# Side-chain swaps in a minibinder against a bacterial DUF3291 protein

The target is a bacterial DUF3291 domain-containing protein.

Target sequence: MTLEEMNLPYRQDYCLAQINIALMKAPIDDPIMAEFAAALNEVNSVADHSPGFVWRLQTASGNATNIRVYPDPRMLVNLSIWQSVEQLKSYVYKSLHGEFFIRRRNWFEKYQGEHFAMWWIPTGYLPTVEEGKAKLEHLTLCGDSPECFTFAKPWPPPLVERHNNSSAPERI

Starting binder sequence: QKSFSLFELLSGDEEGEVELPKDEYQSFLEFAKFLGLDVDPDAEPEVSDEWIPFNLIEDRFRMKFVRDEDGEIVLVVRKLKAN

Here is the predicted structure of the unmutated complex.
């Protein structure tokens, strides 16, 4: 695909996928977790109505506490899609989610590995929890990169290539 | 200036200040690091007369460690007037 085709407007948009994991001090139904568990619907509702929110992984219960991806059943996994890094950051900063992050040692153990990653996906693609685990592993091995990143070093979405064409997006 | 909780200062638009005792400033620094600031929540605090700028969502924040009236180290977080 040639540079001449780059005169065309972008045809693809990207959205931001985000995974986070946290090791609960006890199962979700334990009294230690009660304040956190009671807040889940409100925290999720605030996310659902935040600028830039696209989607979040949930079961019929309306949350993700029943999703099992790690051997330890206390490992809580959250997966969501947002329109931009800045909109996700604003939600985290301004919301009840940020308050619960600040107080998280009340409910969650200190986790030594990478626990939060973001990466760009084509609009309309739904990431899997297995994909998100791989992003956390990549972040552990390689640090922030175009493949996946954190708020410490966010990356812009991939450029749309002409078929350059050459080209899968990963060429850039 | 109005007295603020940490969350009110972080989430609102008004200028103001908050003093954070150790358990609160450690949690704040962990949150700030999570949001991308280059800070070490576990480092020994250094008391200083100089305000250190930092950018969480917007470039309006300053902080410094001080000793309070009881001699304990606290972190003062200030949010500057918009503009």
């Amino acid at each position: 695909m040639t540079l001449e085709e780059m005169n065309l407007p972008y045809r693809q948009d990207y959205c931001l996928a985000q995974i986070n994991i946290a090791l609960m001090k006890a199962p979700i139904d334990d009294p230690i977790m009660a304040e956190f568990a009671a807040a889940l619907n409100e925290v999720n509702s605030v996310a659902d109505h935040s600028p830039g929110f696209v989607w979040r992984l949930q079961t019929a219960s309306g949350n993700a506490t029943n999703i099992r991806v790690y051997p330890d059943p206390r490992m809580l996994v959250n997966l969501s899609i947002w329109q931009s890094v800045e909109q996700l950051k604003s939600y985290v900063y301004k919301s009840l989610h940020g308050e619960f992050f600040i107080r998280r040692r009340n409910w969650f153990e200190k986790y030594q590995g990478e626990h939060f990653a973001m990466w760009w996906i084509p609009t309309g693609y739904l990431p899997t929890v297995e994909e998100g685990k791989a992003k956390l592993e990549h972040l552990t091995l390689c640090g922030d990169s175009p493949e996946c990143f954190t708020f410490a070093k966010p990356w812009p979405p991939p450029l749309v290539e002409r078929h350059n064409n050459s080209s899968a997006p990963e060429r850039i | 200036q109005k007295s603020f909780s940490l969350f009110e200062l972080l989430s609102g638009d008004e200028e103001g200040e908050v003093e954070l005792p150790k358990d609160e400033y450690q949690s704040f620094l962990e949150f700030a690091k999570f949001l991308g600031l280059d800070v070490d929540p576990d480092a020994e605090p250094e008391v200083s007369d100089e305000w250190i700028p930092f950018n969480l969502i917007e470039d309006r924040f300053r902080m410094k460690f001080v000793r309070d009236e009881d001699g304990e180290i606290v972190l003062v977080v200030r949010k500057l007037k918009a503009n």

All structures and binding outcomes described here come from computational prediction, and none has been measured.

## Trial 1: F31N and L35Q

Both swaps put polar amides in the binder's second helix. F31 rests against the target's V92, Y93, G98, F101 and I102, while L35 contacts K89, V92, Y93 and F151 and makes a backbone hydrogen bond to K89.

Predicted affinity falls steeply, and the variant cannot be placed reliably on the target. Amides are costly to bury and probably suit this largely nonpolar patch poorly, although either swap could be responsible.

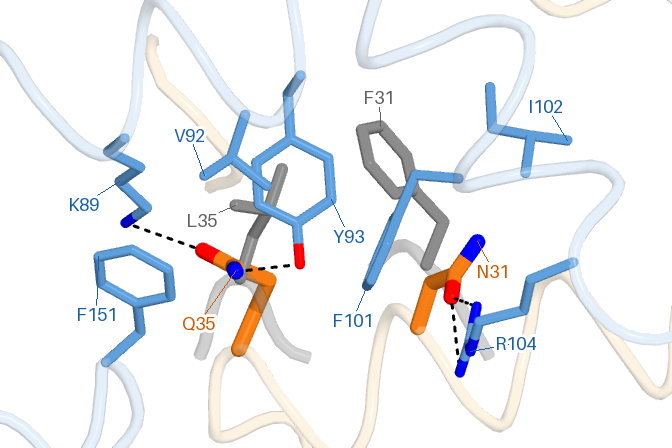
The binder's F31N and L35Q are shown near K89, V92, Y93, F101 and I102, with old side chains in gray, new ones in orange and target residues in blue. These views use one predicted model apiece and draw its polar contacts as dashes; the text counts only contacts that most of the models share.

## Trial 2: L10N, F31H and F34L

In the binder's first helix, L10 touches the target's Y93 and forms a backbone hydrogen bond to it. F31 covers the nonpolar patch, and F34, a helical turn along, meets the target's F101, F116 and F151.

The variant is far inferior by the score, with no dependable bound structure. Leucine may fit that aromatic cluster less well than a flat ring, but the effects of the three swaps cannot be separated.

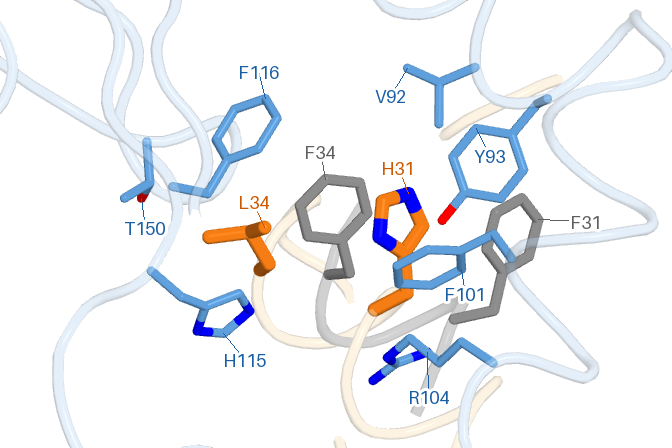
F31H and F34L appear with the target's V92, Y93, F101 and F116.

## Trial 3: F7E and G36I

The binder's F7, in the first helix, lies against the target's K94, S95 and E99. G36, in a loop, only grazes the target's F151 and A152.

A large drop in predicted affinity follows, and the binding mode becomes uncertain. Glutamate may be repelled by the target's E99, while isoleucine could strain a loop that relies on glycine's flexibility.

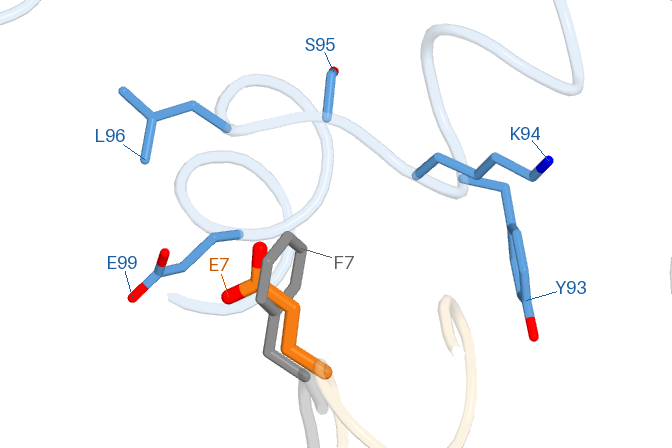
F7E, overlaid on the earlier design's pose, is shown beside the target's K94, S95 and E99.

## Trial 4: F7L, F34V and D42A

Two binder rings become smaller aliphatic groups: F7, beside the target's K94, S95 and E99, and F34, among its phenylalanines. D42 is a loop residue without lasting target contact.

By the score, this design is much inferior to the start, and no convincing complex emerges. Both replacements for phenylalanine are hydrophobic, which suggests that size or ring shape also matters at one or both sites.

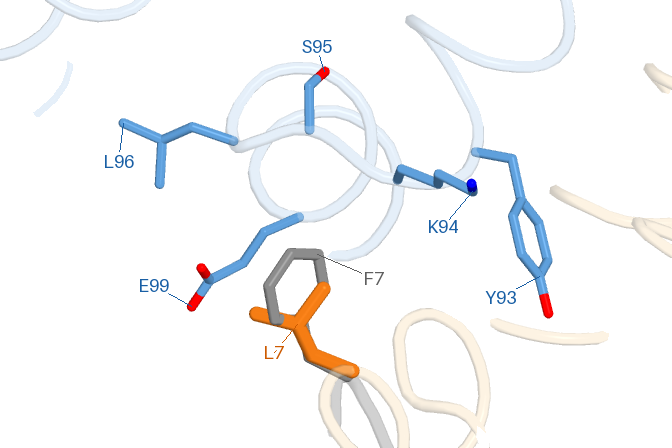
F7L is superimposed on the earlier design's pose near the target's K94, S95 and E99.

## Trial 5: G36E, L56F and K79R

The binder's L56, in the third strand, leans on the target's Y93. G36 lies at the fringe of the interface, and K79, in the fifth strand, has no regular target partner.

Predicted affinity falls sharply, leaving the binder's position unresolved. Phenylalanine may be too bulky beside Y93, or the loop may again suffer from losing its glycine. The starting design remains the running best.

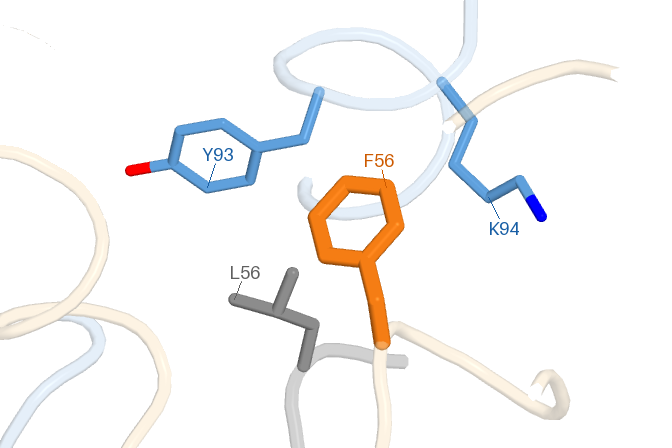
L56F is drawn with the target's Y93 and K94.

## Trial 6: L6A, S27D and I57E

The binder's L6, in the first helix, brushes the target's I102. S27, in the second, contacts I102 and hydrogen-bonds to its backbone, while the loop residue I57 rests on the target's K89 and Y93.

The variant is superior by the score and becomes the running best, carrying all three swaps forward. A6 still brushes I102, and D27 sits loosely near I102, R104 and R105. E57 keeps the contact with Y93 and hydrogen-bonds to the target's S90 backbone. The binder's E30 gains salt bridges to R105 and K110, and its L56 gains a backbone hydrogen bond to Y93, although L10 loses its hold on that tyrosine. The added acids plausibly complement the basic residues flanking the nonpolar patch, but no swap is tested alone.

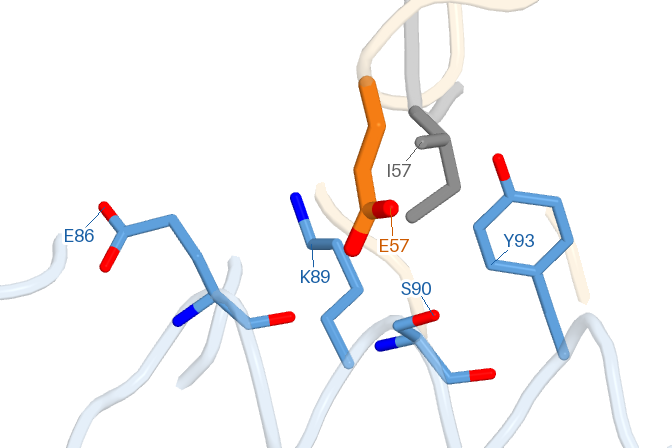
I57E is shown among the target's E86, K89, S90 and Y93.

## Trial 7: L37A and D59W

The binder's loop residue L37 makes no persistent target contact. D59, in the fourth strand, now hydrogen-bonds to the target's Y93 and forms a salt bridge with K94.

Predicted affinity rises greatly, and both swaps enter the running best. Neither A37 nor W59 engages the target steadily. Elsewhere, the binder's D27 settles against R105, and L56 loses its hydrogen bond to Y93. These contacts do not explain so large a gain, which may arise indirectly from the binder's conformation.

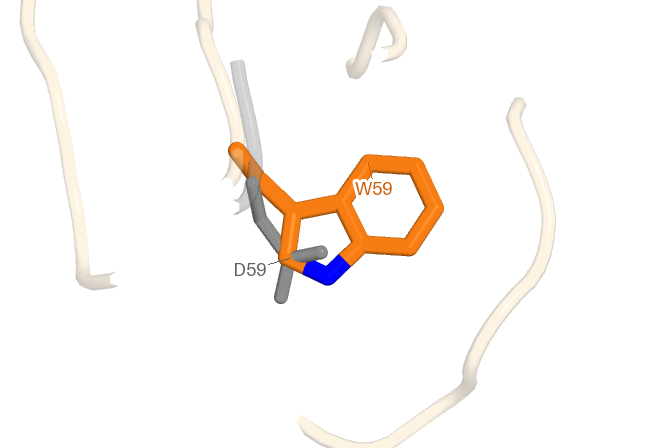
D59W is shown with the old binder overlaid on the new pose and no target residue close enough to draw.

## Trial 8: F31H and E58Q

In the running best, the binder's F31 contacts the target's Y93, G98, F101 and I102. E58 occupies a loop and has no steady partner on the target.

This pair proves far inferior by the score. H31 touches F101 and R104 and hydrogen-bonds to R104, leaving Y93, G98 and I102, while Q58 stays unengaged. The binder's F7 gains contact with I102 and its F34 with Y93, but S11 leaves K94. The interface seems to shift unfavorably, though the cause could be either swap or their combination.

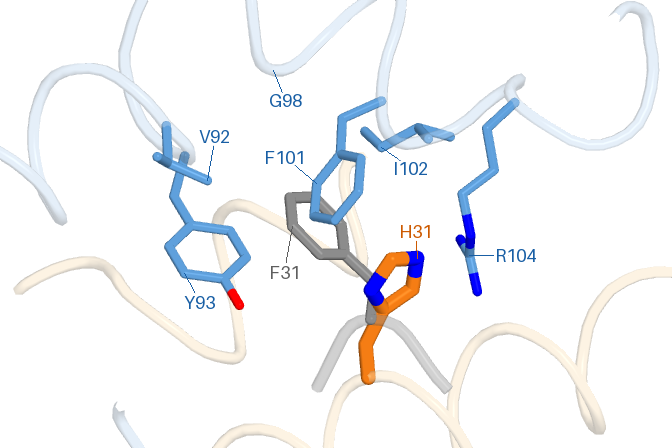
F31H appears with the target's Y93, G98, F101, I102 and R104.

## Trial 9: F28M, E30D and E57F

In the binder's second helix, F28 skims the target's I102, and E30 forms salt bridges with R104, R105 and K110. E57 now lies against the target's K89 and pairs with its charge.

Predicted affinity falls, so the running best stands. M28 packs against I102 and F57 against K89 and Y93, but the salt bridge to K89 is gone, and D30 retains only R104. The binder's L35 also loses its hydrogen bond to K89. Aspartate's shorter reach and the missing charge at 57 may outweigh the added packing.

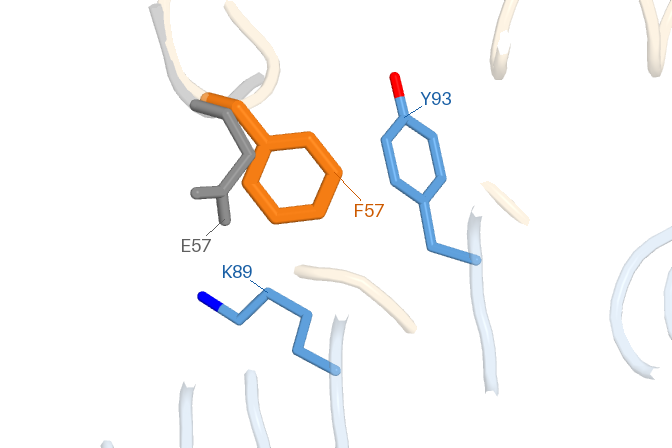
E57F is drawn beside the target's K89 and Y93.

## Trial 10: F31H and W59N

The binder's F31, still against the target's Y93, G98, F101 and I102, again becomes histidine. This time it is paired with a swap at W59, which has no sustained target contact.

The result is superior by the score, and both swaps join the running best. H31 rests on F101 and I102, N59 makes no steady contact, and the binder's E30 loses its salt bridge to R104. The contacts offer no clear reason for the gain. Histidine is evidently acceptable here, perhaps because its ring can still cover F101 and I102, so the loss in trial 8 cannot be blamed on F31H alone.

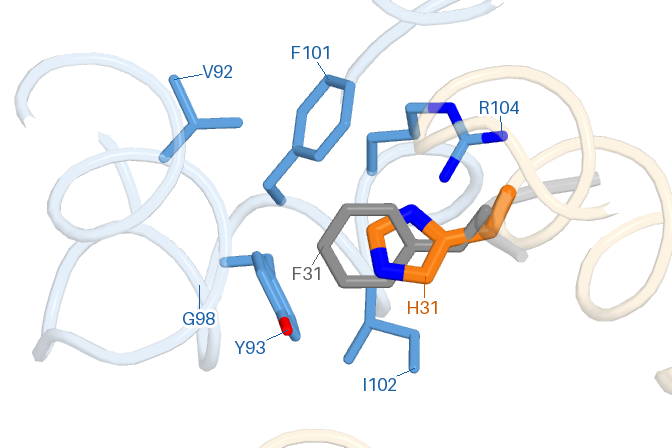
F31H is shown near the target's V92, Y93, F101, I102 and R104.

## Trial 11: L56I and F65H

The binder's L56, which contacts the target's Y93, changes to its isomer. F65, in the fourth strand, has no consistent contact with the target.

Predicted affinity rises, and the running best takes on both swaps. I56 keeps the Y93 contact, while H65 stays out of the interface. The binder's D27 gains a backbone hydrogen bond to R104 and its L35 packs against K89, although E57 loses its salt bridge there. Isoleucine favors strands and may steady this one, but H65 could also contribute.

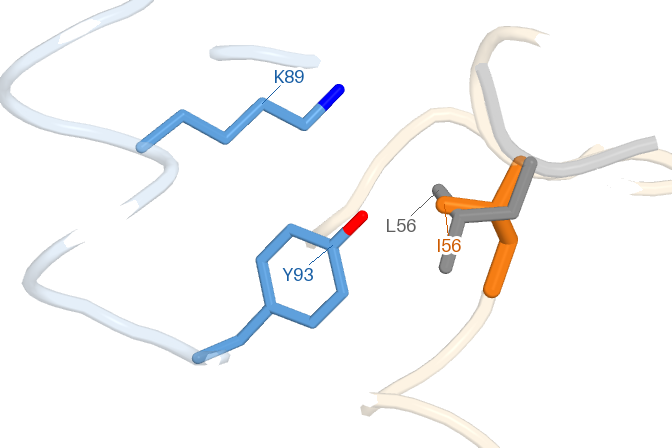
L56I appears alongside the target's K89 and Y93.

## Trial 12: Q26S, F34E and L35V

All three positions lie in the binder's second helix. Q26 just reaches the target's K110, and F34 nestles among V92, F101, H115, F116 and F151. L35 contacts K89 and Y93, with a backbone hydrogen bond to K89.

The variant ranks far below the running best by the score. S26 has no steady contact, and V35 keeps only Y93. E34 leaves the aromatic cluster, touching Y93 and forming a salt bridge with R104. That ion pair is probably poor compensation for the lost packing and the broken contacts with K89.

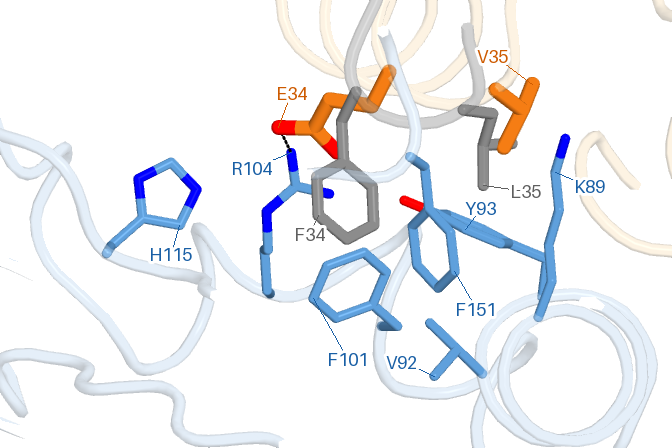
F34E and L35V are shown with the target's K89, Y93, F101, R104 and F151.

## Trial 13: L10V, F34R and E57D

The binder's L10 now only grazes the target's Y93 and I102, while F34 sits in the aromatic cluster. E57 lies against K89 and hydrogen-bonds to Y93.

Predicted affinity falls heavily, and no trustworthy binding arrangement is found. Arginine would bring a charge into mostly nonpolar surroundings, and aspartate may be too short to preserve the contacts of E57.

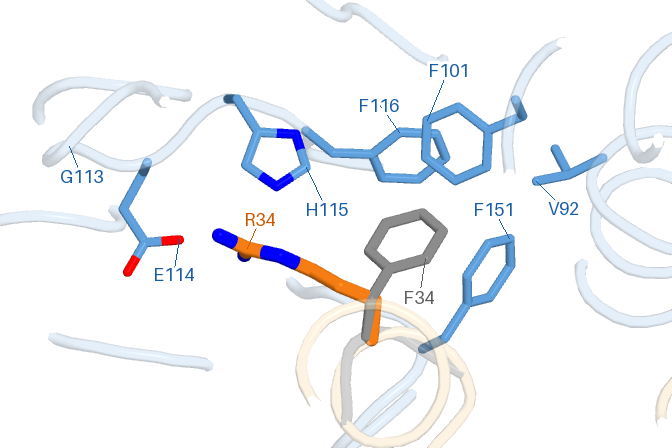
F34R, laid over the earlier design's pose, is drawn among the target's V92, F101, H115, F116 and F151.

## Trial 14: S11D and E57L

The binder's S11, in the first helix, touches the target's K94. E57 spans the target's K89 and Y93.

The design is greatly inferior by the score and lacks a well-defined pose. Leucine cannot make glutamate's side-chain hydrogen bonds, and a charge at 11 may disturb a close fit despite the nearby lysine. Since the starting design docks with isoleucine at 57, hydrophobicity there is unlikely to be the whole explanation.

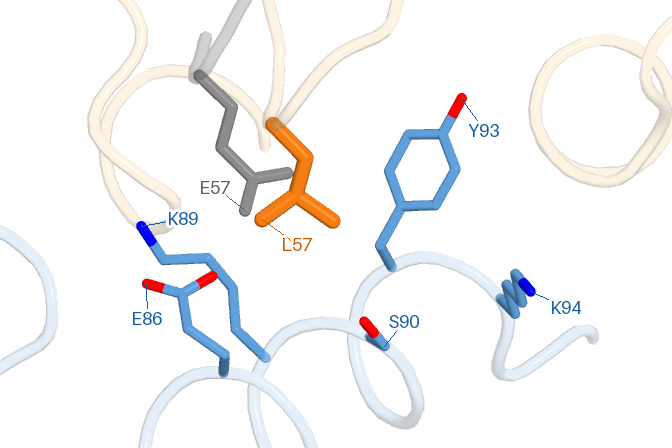
E57L is shown near the target's K89, S90, Y93 and K94.

## Trial 15: F28W and F34W

Two binder phenylalanines become tryptophan: F28, at the edge of the target's I102, and F34, among V92, F101, H115, F116 and F151.

Predicted affinity drops markedly, and the complex is no longer modelled with confidence. The larger ring may overfill the site at 34, or tryptophan at 28 may disrupt the helix's packing.

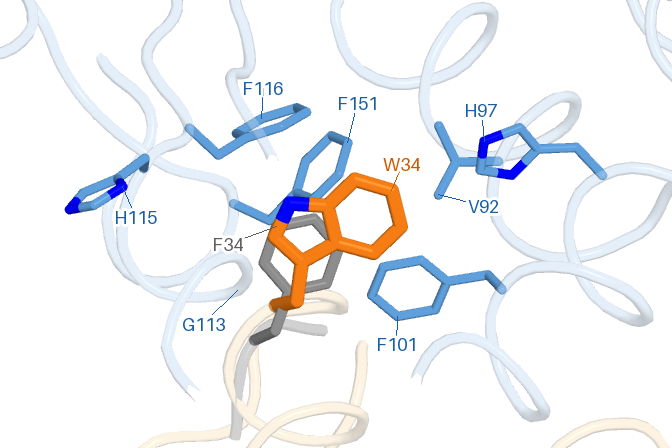
F34W appears with the target's V92, F101, H115, F116 and F151.

## Trial 16: D27K and K33R

The binder's D27 lies against the target's R105, forms a salt bridge with it and makes a backbone hydrogen bond to R104. K33, further along the same helix, lightly touches the target's A152.

By the score, the variant is far inferior, and its placement on the target is unreliable. K33R preserves charge, so the likelier cause is D27K, which points a positive side chain at an already basic surface.

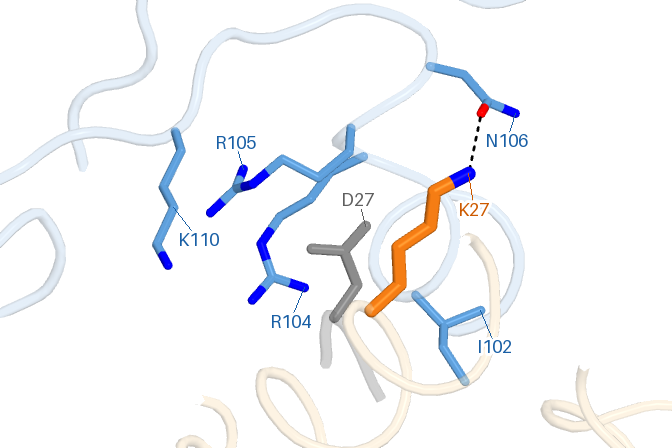
D27K is drawn near the target's R104, R105 and K110.

## The final design

The best design overall comes from trial 11. It carries L6A, S27D, F31H, L37A, L56I, I57E, D59N and F65H relative to the start. Its interface is confidently modelled, and its predicted affinity is far above that of the starting design.

Final binder sequence: QKSFSAFELLSGDEEGEVELPKDEYQDFLEHAKFLGADVDPDAEPEVSDEWIPFNIEENRFRMKHVRDEDGEIVLVVRKLKAN

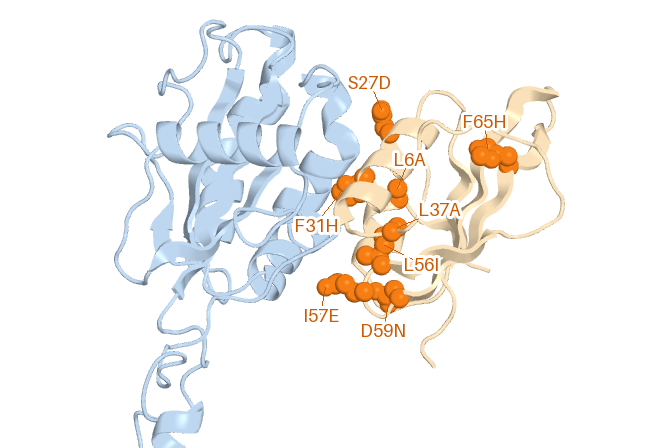
The whole final complex shows the target in pale blue and the binder in pale orange, with side chains that differ from the start as orange spheres.

## What this target wants from a binder

Because every trial combines swaps, preferences at single positions are inferences. The predictions favor a helix that lays rings and a leucine across the target's nonpolar patch. Binder position 34 appears to need phenylalanine among the target's V92, F101, H115, F116 and F151, since every variant with a smaller, larger or charged residue there is far inferior by the score. Position 31 accepts phenylalanine or, depending on the accompanying swaps, histidine against F101 and I102. Leucine at 35 and isoleucine or leucine at 56 cover the target's Y93, while the binder's F7 and S11 rest against K94.

Around this patch, the predictions favor acids of suitable reach on the binder: D27 facing the target's R105, E30 facing K110, and E57 beside K89 and Y93. Binder positions 37, 59 and 65 change in improved designs without making steady contact, so residues outside the interface also deserve attention.

The predictions argue against a positive charge at binder position 27, a shorter acid at 30 or 57, a bulky ring at 56, and replacement of F7, F34, L35 or G36. They also caution against giving up aromatic packing to gain a salt bridge.